Design review of a nanobody against a bacterial pyrroloquinoline quinone biosynthesis protein

The starting design was a 115-residue nanobody, modelled with all three CDR loops against a bacterial pyrroloquinoline quinone biosynthesis protein. All structures were computed, and every effect on binding came from calculation rather than experiment. Residues were numbered sequentially along each chain, not by an antibody scheme.

Target sequence: MKRNSDFMLRDIAGEVVLVPTGQATQQFNGLITLNEVAAFIWKNLDEAGTREQLVKMILDEFEVDQKTAEADVDGFINALKEHDMIVE

Starting nanobody: QVQLQESGGGLVQPGGSLRLSCAASGSITSFLSMGWYRQPPGKQREWVATINVFGGLRYADSVKGRFAISRDNAKNTVYLQMNDLKPEDTAVYYCNAERGKRESWGQGTQVTVSS

Computed backbone of the complex, before any changes:
């Protein structure tokens, strides 16, 4: 899985946001704020490529247990799919 | 069509707290963002707080540090914890959910802050 290239990541005043561009502007009218874990997953999504690798990266970066890491990754990926933000 | 129902409003003294709930009739992950607006007596509706499906939070300046928005996807519910309430927080509070240009609104819940 890979990120949809119509979303640009920006750091604005300490907030990490996705900026819709191109075709994404048809569905999204503004900036999409990401929390810390969501921003980390987005930044590493293409390199990780798989759910299992994302979970491993979360466990290495944050002080969370396996179940929490899995829930965060699954929730984020499902939201991305539902809103057309990743390409399989 | 997802329906939104607010609850938790009431009468409270200055400095008090209330927690508002917004229950959705379906999955809230289908919306990009959900939030709270309020309409003070005799004034236009104003934005209060937003939480998006990715956990991003934004607040109006007038409520920062006093209000906290949160969501529970398993319960399809968004919450607004209101602390250190002031008379100017008196309003009807509305829940809102949006995806692009489509919106859903609740019917509102009254919050009254009075000594």
């Amino acid at each position: 899985m890979k990120r949809n290239s119509d979303f640009m990541l920006r750091d604005i005043a300490g907030e990490v946001v996705l900026v819709p561009t191109g075709q994404a502007t048809q569905q999204f009218n503004g900036l999409i704020t990401l929390n810390e874990v969501a921003a980390f997953i987005w930044k590493n999504l293409d390199e990780a490529g798989t759910r299992e690798q994302l979970v491993k990266m979360i466990l290495d970066e944050f002080e969370v247990d396996q179940k929490t890491a899995e829930a965060d990754v699954d929730g984020f990926i499902n939201a991305l799919k539902e809103h057309d933000m990743i390409v399989e | 069509q997802v329906q939104l129902q607010e609850s938790g409003g009431g009468l409270v003294q200055p400095g008090g707290s209330l927690r508002l709930s917004c229950a959705a009739s379906g999955s809230i992950t289908s919306f990009l963002s959900m939030g709270w607006y309020r309409q003070p007596p005799g004034k236009q509706r104003e934005w209060v707080a937003t939480i998006n499906v990715f956990g991003g939070l934004r607040y109006a300046d007038s409520v920062k540090g006093r209000f906290a928005i949160s969501r529970d996807n398993a319960k399809n519910t968004v919450y607004l914890q209101m602390n250190d309430l002031k008379p100017e927080d008196t309003a009807v509070y509305y829940c809102n959910a949006e995806r692009g240009k489509r919106e859903s609104w609740g019917q509102g819940t009254q919050v009254t802050v009075s000594s």

In CDR1, Thr29 hydrogen-bonded to the target's Glu82 and, through its backbone, to His83, while Leu32 rested on the target's Phe28 and Ile32. In CDR2, Asn52 bonded to the backbone of target Thr33, Val53 lay against target Ala79, and Arg58 formed a salt bridge with target Glu15. The same loop set Phe54 among the target's Ile32, Leu34, Phe76, Ala79, Leu80 and Met85. From CDR3, Arg99 bonded to the target's Glu82 backbone and to His83, against which it also leaned. This design was the first running best.

Design 1. Engineered into the running best, isoleucine in place of Phe54 in CDR2 was predicted to loosen binding greatly. The phenyl ring had occupied a hydrophobic pocket between a strand and a helix of the target, and without it no reliable pose emerged. Isoleucine is also nonpolar, but was probably too short and too branched to fill that space.

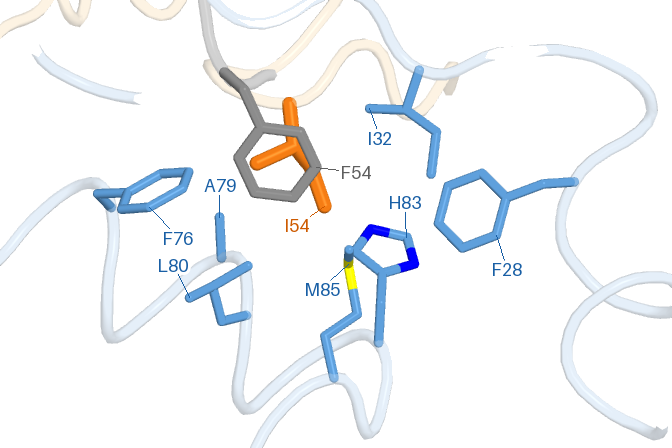
Isoleucine in place of Phe54 near target Ile32, Phe76, Leu80 and Met85, with the old side chain gray, the new one orange and target residues blue. Throughout, dashed lines are the polar contacts of just the one model drawn; the text counts only contacts that most of the models share.

Design 2. With isoleucine in place of Gly56 in CDR2, predicted affinity was far lower than that of the running best. The glycine had only grazed the target's Thr33 and Asn35, yet the variant could not be placed with confidence. The loop may have needed glycine's small size or backbone freedom.

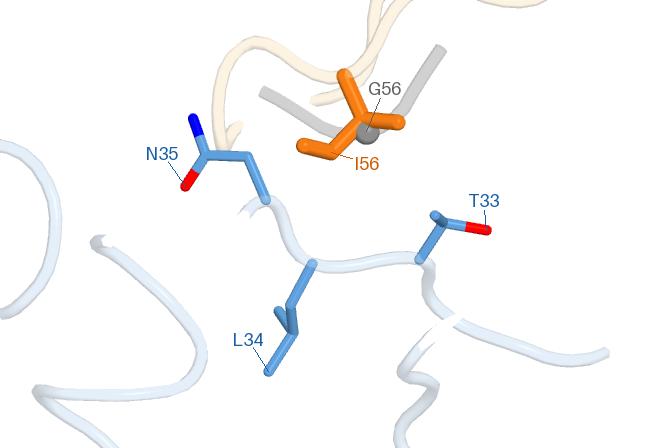
Isoleucine in place of Gly56, with target Thr33, Leu34 and Asn35.

Design 3. Serine in place of Thr29 in CDR1 left computed affinity about level. Threonine's bonds to the target's Glu82 and His83 faded to light contact, and the binder's Arg99 traded its His83 bond for a salt bridge with Glu82. That new pairing may have offset the losses. Threonine was retained.

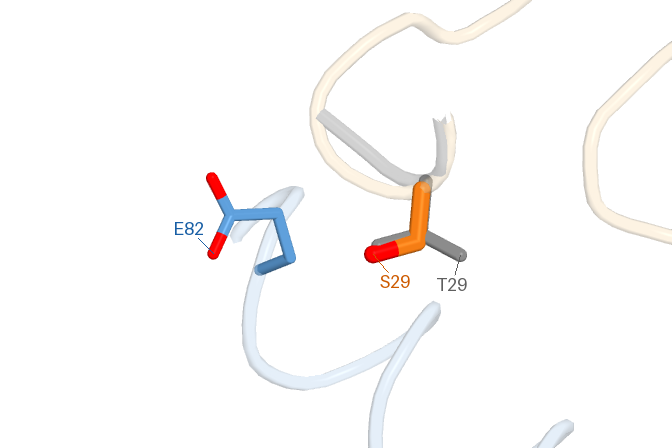
Serine in place of Thr29, with target Glu82.

Design 4. The variant with histidine in place of Gly55 in CDR2 outperformed the running best in predicted binding. Like the glycine, histidine merely brushed the target's Asn35, and the one new bond lay elsewhere, between the binder's Arg99 and target Gln27. Local contacts did not explain the gain, though a small shift in loop shape or seating might have. This design became the running best.

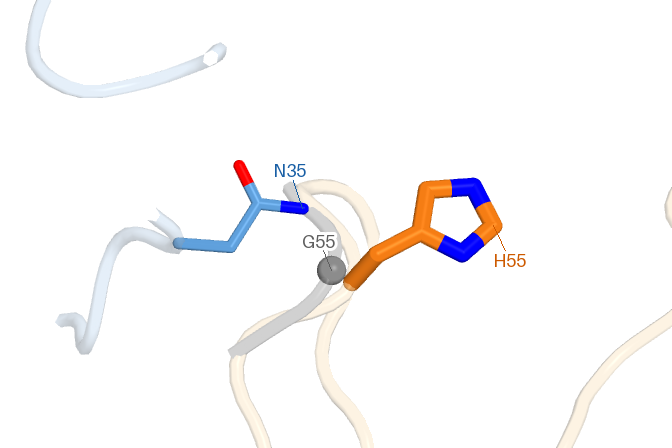
Histidine in place of Gly55, with target Asn35.

Design 5. Introduced into the new running best, glutamate in place of Phe54 was predicted to weaken binding severely. No credible pose remained once the ring was gone from the target's hydrophobic pocket. Besides filling less of it, a carboxylate would presumably have had to shed water there with little compensation.

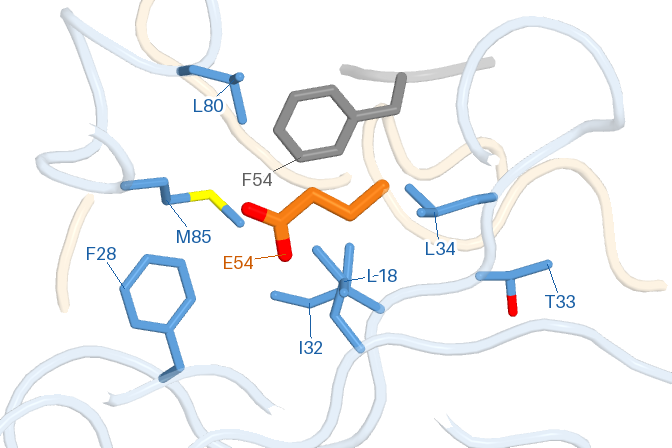
Glutamate in place of Phe54, laid onto the earlier design's pose, with target Ile32, Leu34, Leu80 and Met85.

Design 6. For phenylalanine in place of Arg99 in CDR3, modelled affinity was much lower than for the running best. Arginine had bonded to the target's Gln27 and His83, whereas the ring, unable to donate such bonds, found no stable contact. The binder's Gly100 also lost its backbone bonds to target Gln27 and Asn29, and its Thr29 let go of Glu82. New packing of binder Lys101 on target Asn29 was evidently no substitute.

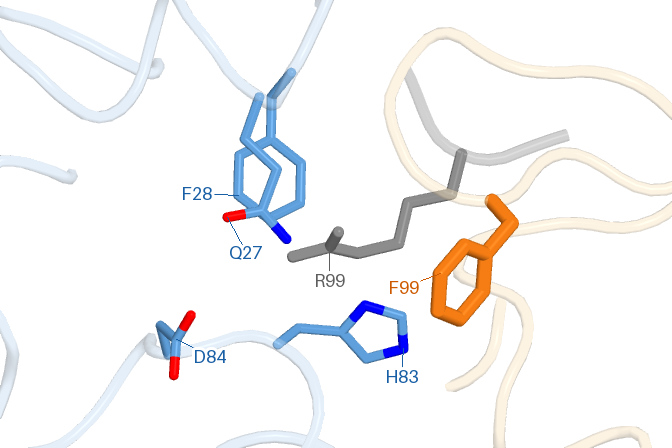
Phenylalanine in place of Arg99, with target Gln27, Phe28, His83 and Asp84.

Design 7. Phenylalanine in place of Leu32 in CDR1 brought predicted affinity down. It kept leucine's contacts with the target's Phe28 and Ile32 and added His83, while the binder's Arg99 gained a hydrogen bond and a salt bridge to Glu82. However, the binder's Thr29 lost both its bonds and Arg58 lost its salt bridge. The larger ring seemed to buy its extra contact by unseating other parts of the interface.

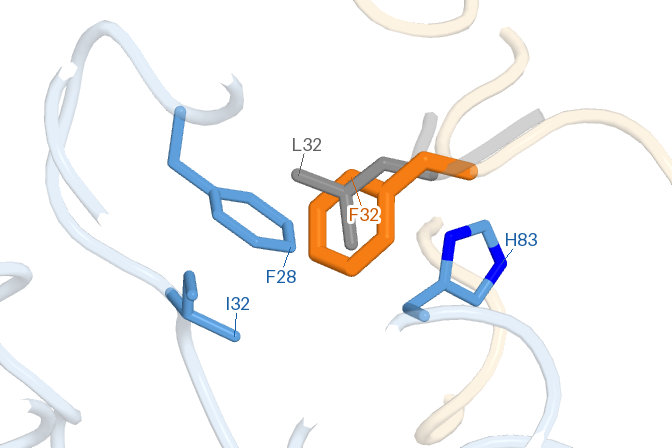
Phenylalanine in place of Leu32, with target Phe28, Ile32 and His83.

Design 8. With asparagine in place of Arg99, computed binding underperformed the running best. Where arginine had engaged the target's Gln27 and His83, asparagine only skimmed Gln27, and the backbone bond from binder Gly100 to Gln27 disappeared. Polarity alone appeared insufficient without length or positive charge.

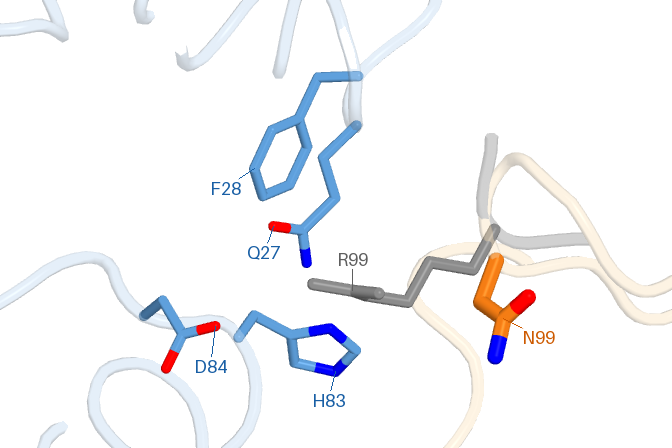
Asparagine in place of Arg99, with target Gln27, Phe28, His83 and Asp84.

Design 9. Built into the running best, methionine in place of Phe31 in CDR1 loosened predicted binding. Neither side chain made more than slight contact with the target's His83. Nearby, the binder's Thr29 lost its bond to Glu82, and Arg99 exchanged target Gln27 for the Glu82 backbone. The ring may therefore have served to hold CDR1 in shape.

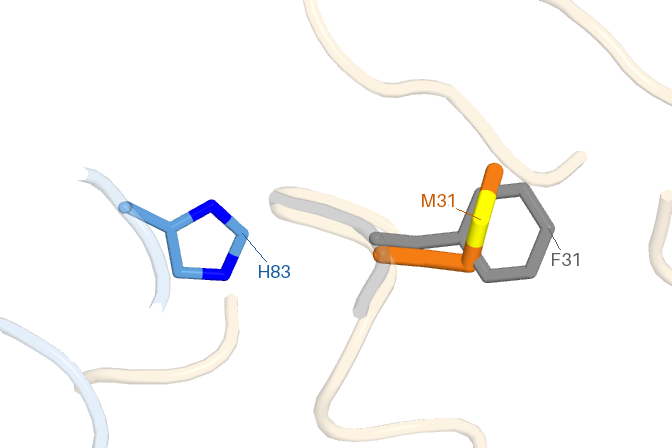
Methionine in place of Phe31, with target His83.

Design 10. With leucine in place of Gly56, expected affinity was far below that of the running best. Glycine's faint contact with the target's Thr33 and Asn35 again gave way to an uncertain pose. Since leucine and isoleucine branch at different points, the likely problem was bulk or the loss of glycine's flexibility, rather than one particular shape.

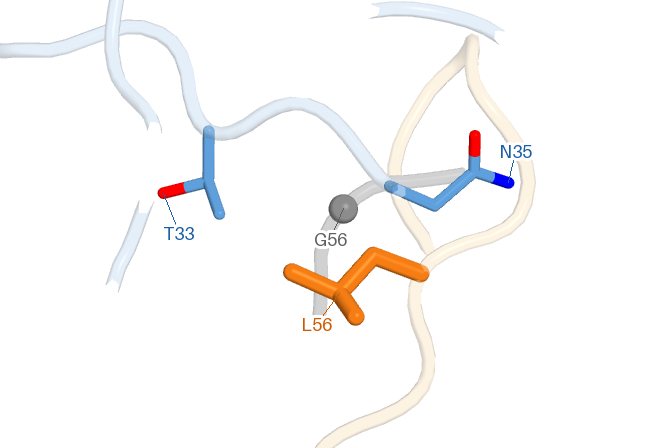
Leucine in place of Gly56, with target Thr33 and Asn35.

Design 11. Leucine in place of Asn52 in CDR2 sent predicted affinity sharply down. The asparagine had bonded to the backbone of target Thr33, and the variant had no dependable pose. Leucine is similar in size but has no amide, which suggested that this target strand needed a polar partner.

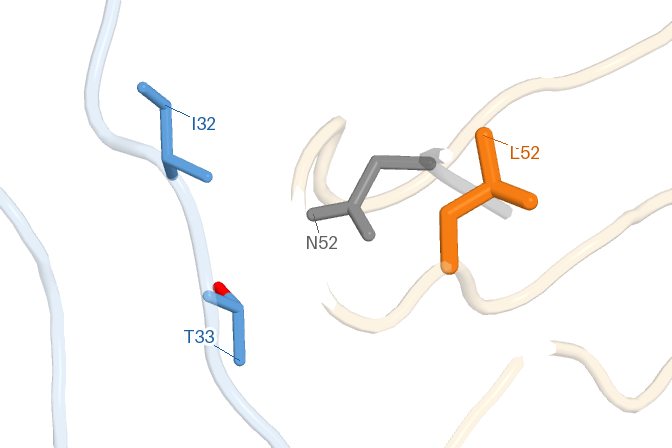
Leucine in place of Asn52, with target Ile32 and Thr33.

Design 12. The variant with arginine in place of Leu32 fell far short of the running best in modelled binding. Leucine had sat against the target's Phe28 and Ile32, but with arginine the complex could not be modelled confidently. A long, charged side chain probably suited that nonpolar patch poorly, and neither larger residue had matched leucine.

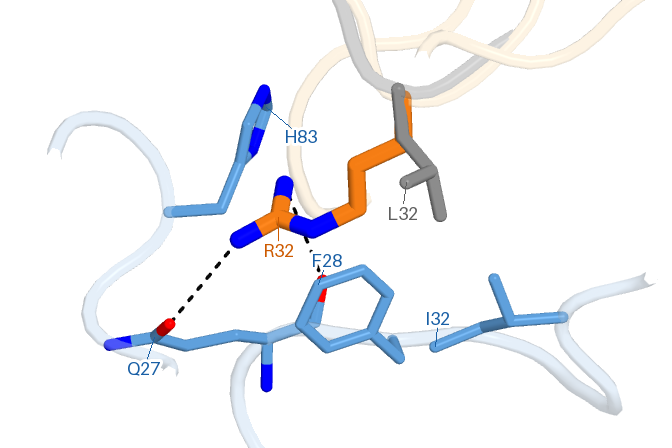
Arginine in place of Leu32, with target Gln27, Phe28, Ile32 and His83.

Design 13. Engineered into the running best, asparagine in place of Arg58 in CDR2 roughly preserved predicted binding. A hydrogen bond to target Thr33 replaced the salt bridge with target Glu15, and the binder's Arg99 lost its bond to His83. The salt bridge thus seemed replaceable, but with nothing gained, arginine stayed.

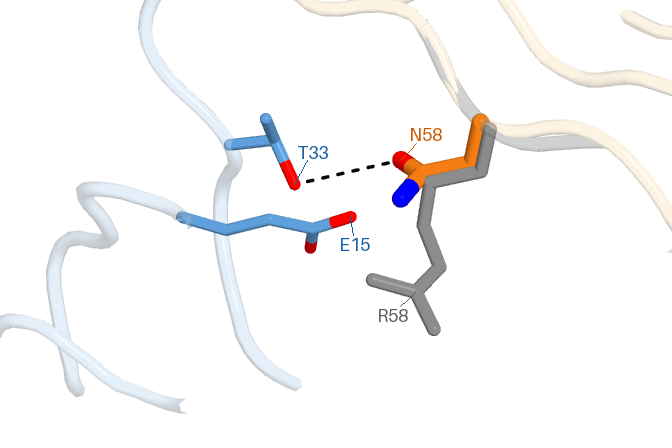
Asparagine in place of Arg58, with target Glu15 and Thr33.

Design 14. With methionine in place of Phe54, computed affinity was lower than that of the running best. Methionine kept the target's Ile32, Leu34, Phe76 and Leu80, added Ala38 and a backbone bond to Asn35, and lost Ala79 and Met85. The binder's Leu32 slid from target Ile32 toward His83, Val53 also met His83, and His55 settled against Asn35. A long, flexible nonpolar chain apparently served the pocket better than isoleucine or glutamate, yet less well than a ring.

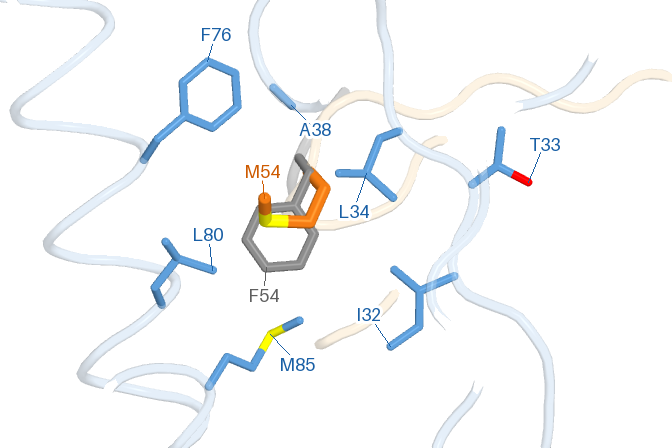
Methionine in place of Phe54, with target Ile32, Leu34, Ala38, Phe76, Leu80 and Met85.

Design 15. Lysine in place of Arg99 moved predicted affinity up. It gave up arginine's bond to target Gln27, kept both the bond and the packing with His83, and added packing against target Phe28. Lysine retained the reach and charge that asparagine and phenylalanine lacked, and its slimmer tip may have fitted better beside the two rings. This design, also carrying His55, became the running best.

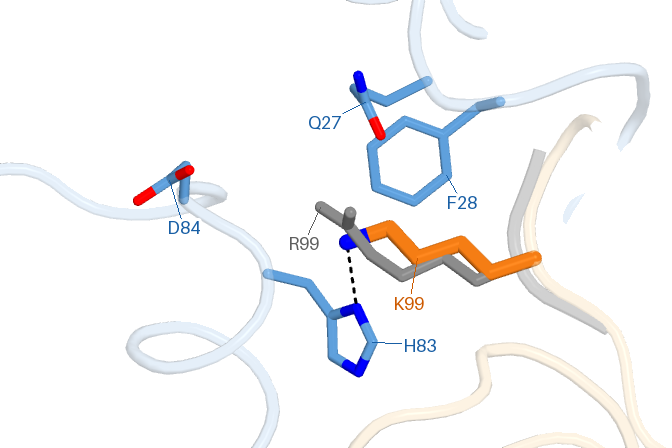
Lysine in place of Arg99, with target Gln27, Phe28, His83 and Asp84.

Design 16. With threonine in place of Ser30 in CDR1, modelled binding paralleled the running best. Both residues lay at the fringe of the target's Glu82 and His83, so the added methyl group apparently had little to gain or disturb. Serine was kept.

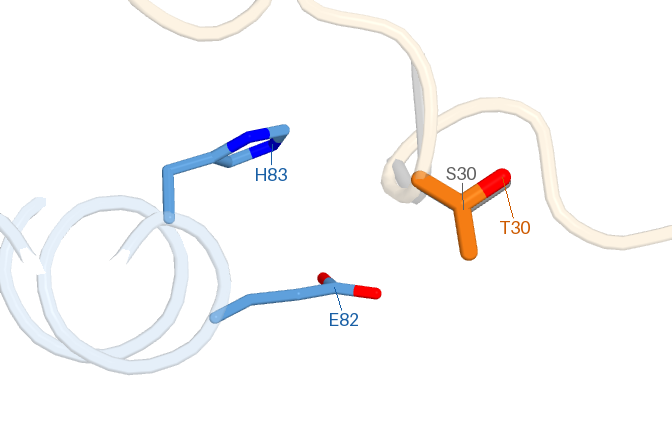
Threonine in place of Ser30, with target Glu82 and His83.

Design 17. Introduced this time alongside His55 and Lys99, serine in place of Thr29 was predicted to loosen binding greatly. Serine kept both bonds to the target's Glu82 and His83, so the contacts offered no explanation. The same replacement had been neutral in the starting design, a sign that tolerance depended on the rest of the binder.

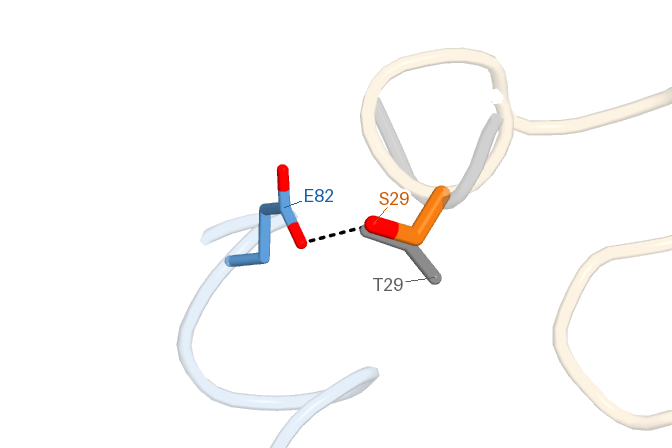
Serine in place of Thr29, with target Glu82.

Design 18. For isoleucine in place of Phe31, predicted affinity was much lower than for the running best. Position 31 still hardly met the target's His83, but the binder's Lys99 lost its hold on that residue and Thr29 lost its bond to Glu82. Binder Lys101 gained a bond to the backbone of target Thr25. As with methionine, the damage appeared at other residues, consistent with a supporting role for the ring.

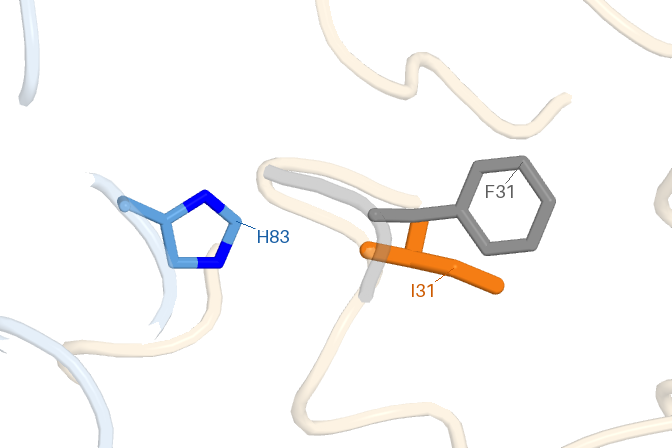
Isoleucine in place of Phe31, with target His83.

Design 19. Glutamate in place of Gly100 in CDR3 drove computed affinity far down. Glycine's backbone bond to target Asn29 vanished, leaving only a glancing contact with target Gln27. The binder's Lys101 came to rest on Asn29, while Lys99 lost both its bond and its packing with His83. The added bulk or charge probably displaced the loop.

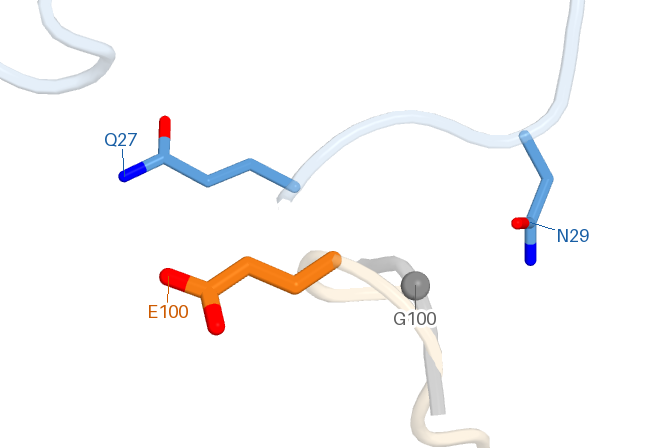
Glutamate in place of Gly100, with target Gln27 and Asn29.

The best overall was design 15, with histidine in place of Gly55 and lysine in place of Arg99. It was predicted to bind far better than the starting design, although its modelled interface was only moderately confident.

Final nanobody: QVQLQESGGGLVQPGGSLRLSCAASGSITSFLSMGWYRQPPGKQREWVATINVFHGLRYADSVKGRFAISRDNAKNTVYLQMNDLKPEDTAVYYCNAEKGKRESWGQGTQVTVSS

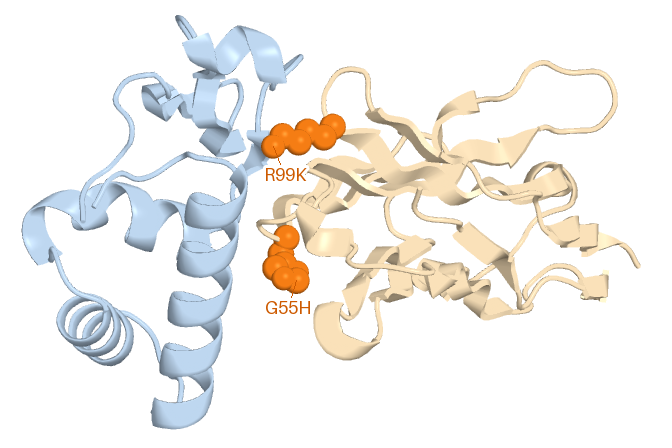
The whole final complex, with the target pale blue, the binder pale orange and the side chains that differ from the start as orange spheres.

The predictions favored a binder built around two hydrophobic contacts: an aromatic ring at position 54 for the target's pocket around Leu34, Phe76 and Leu80, and a leucine-sized group at position 32 for the target's Phe28 and Ile32. They also favored the Asn52 amide facing the target's Thr33 backbone, threonine at 29 facing Glu82 and His83, and a long, positive side chain at 99, preferably lysine, against Phe28 and His83. Histidine at 55 helped for reasons that stayed unclear, while positions 30 and 58 each tolerated the one replacement tried.

The predictions argued against charge at the two hydrophobic sites, bulky side chains in place of the binder's Gly56 or Gly100, and loss of its Phe31 ring. Those last three residues offered the target little surface but seemed to keep the loops in position, and a binder that left them alone was consistently favored.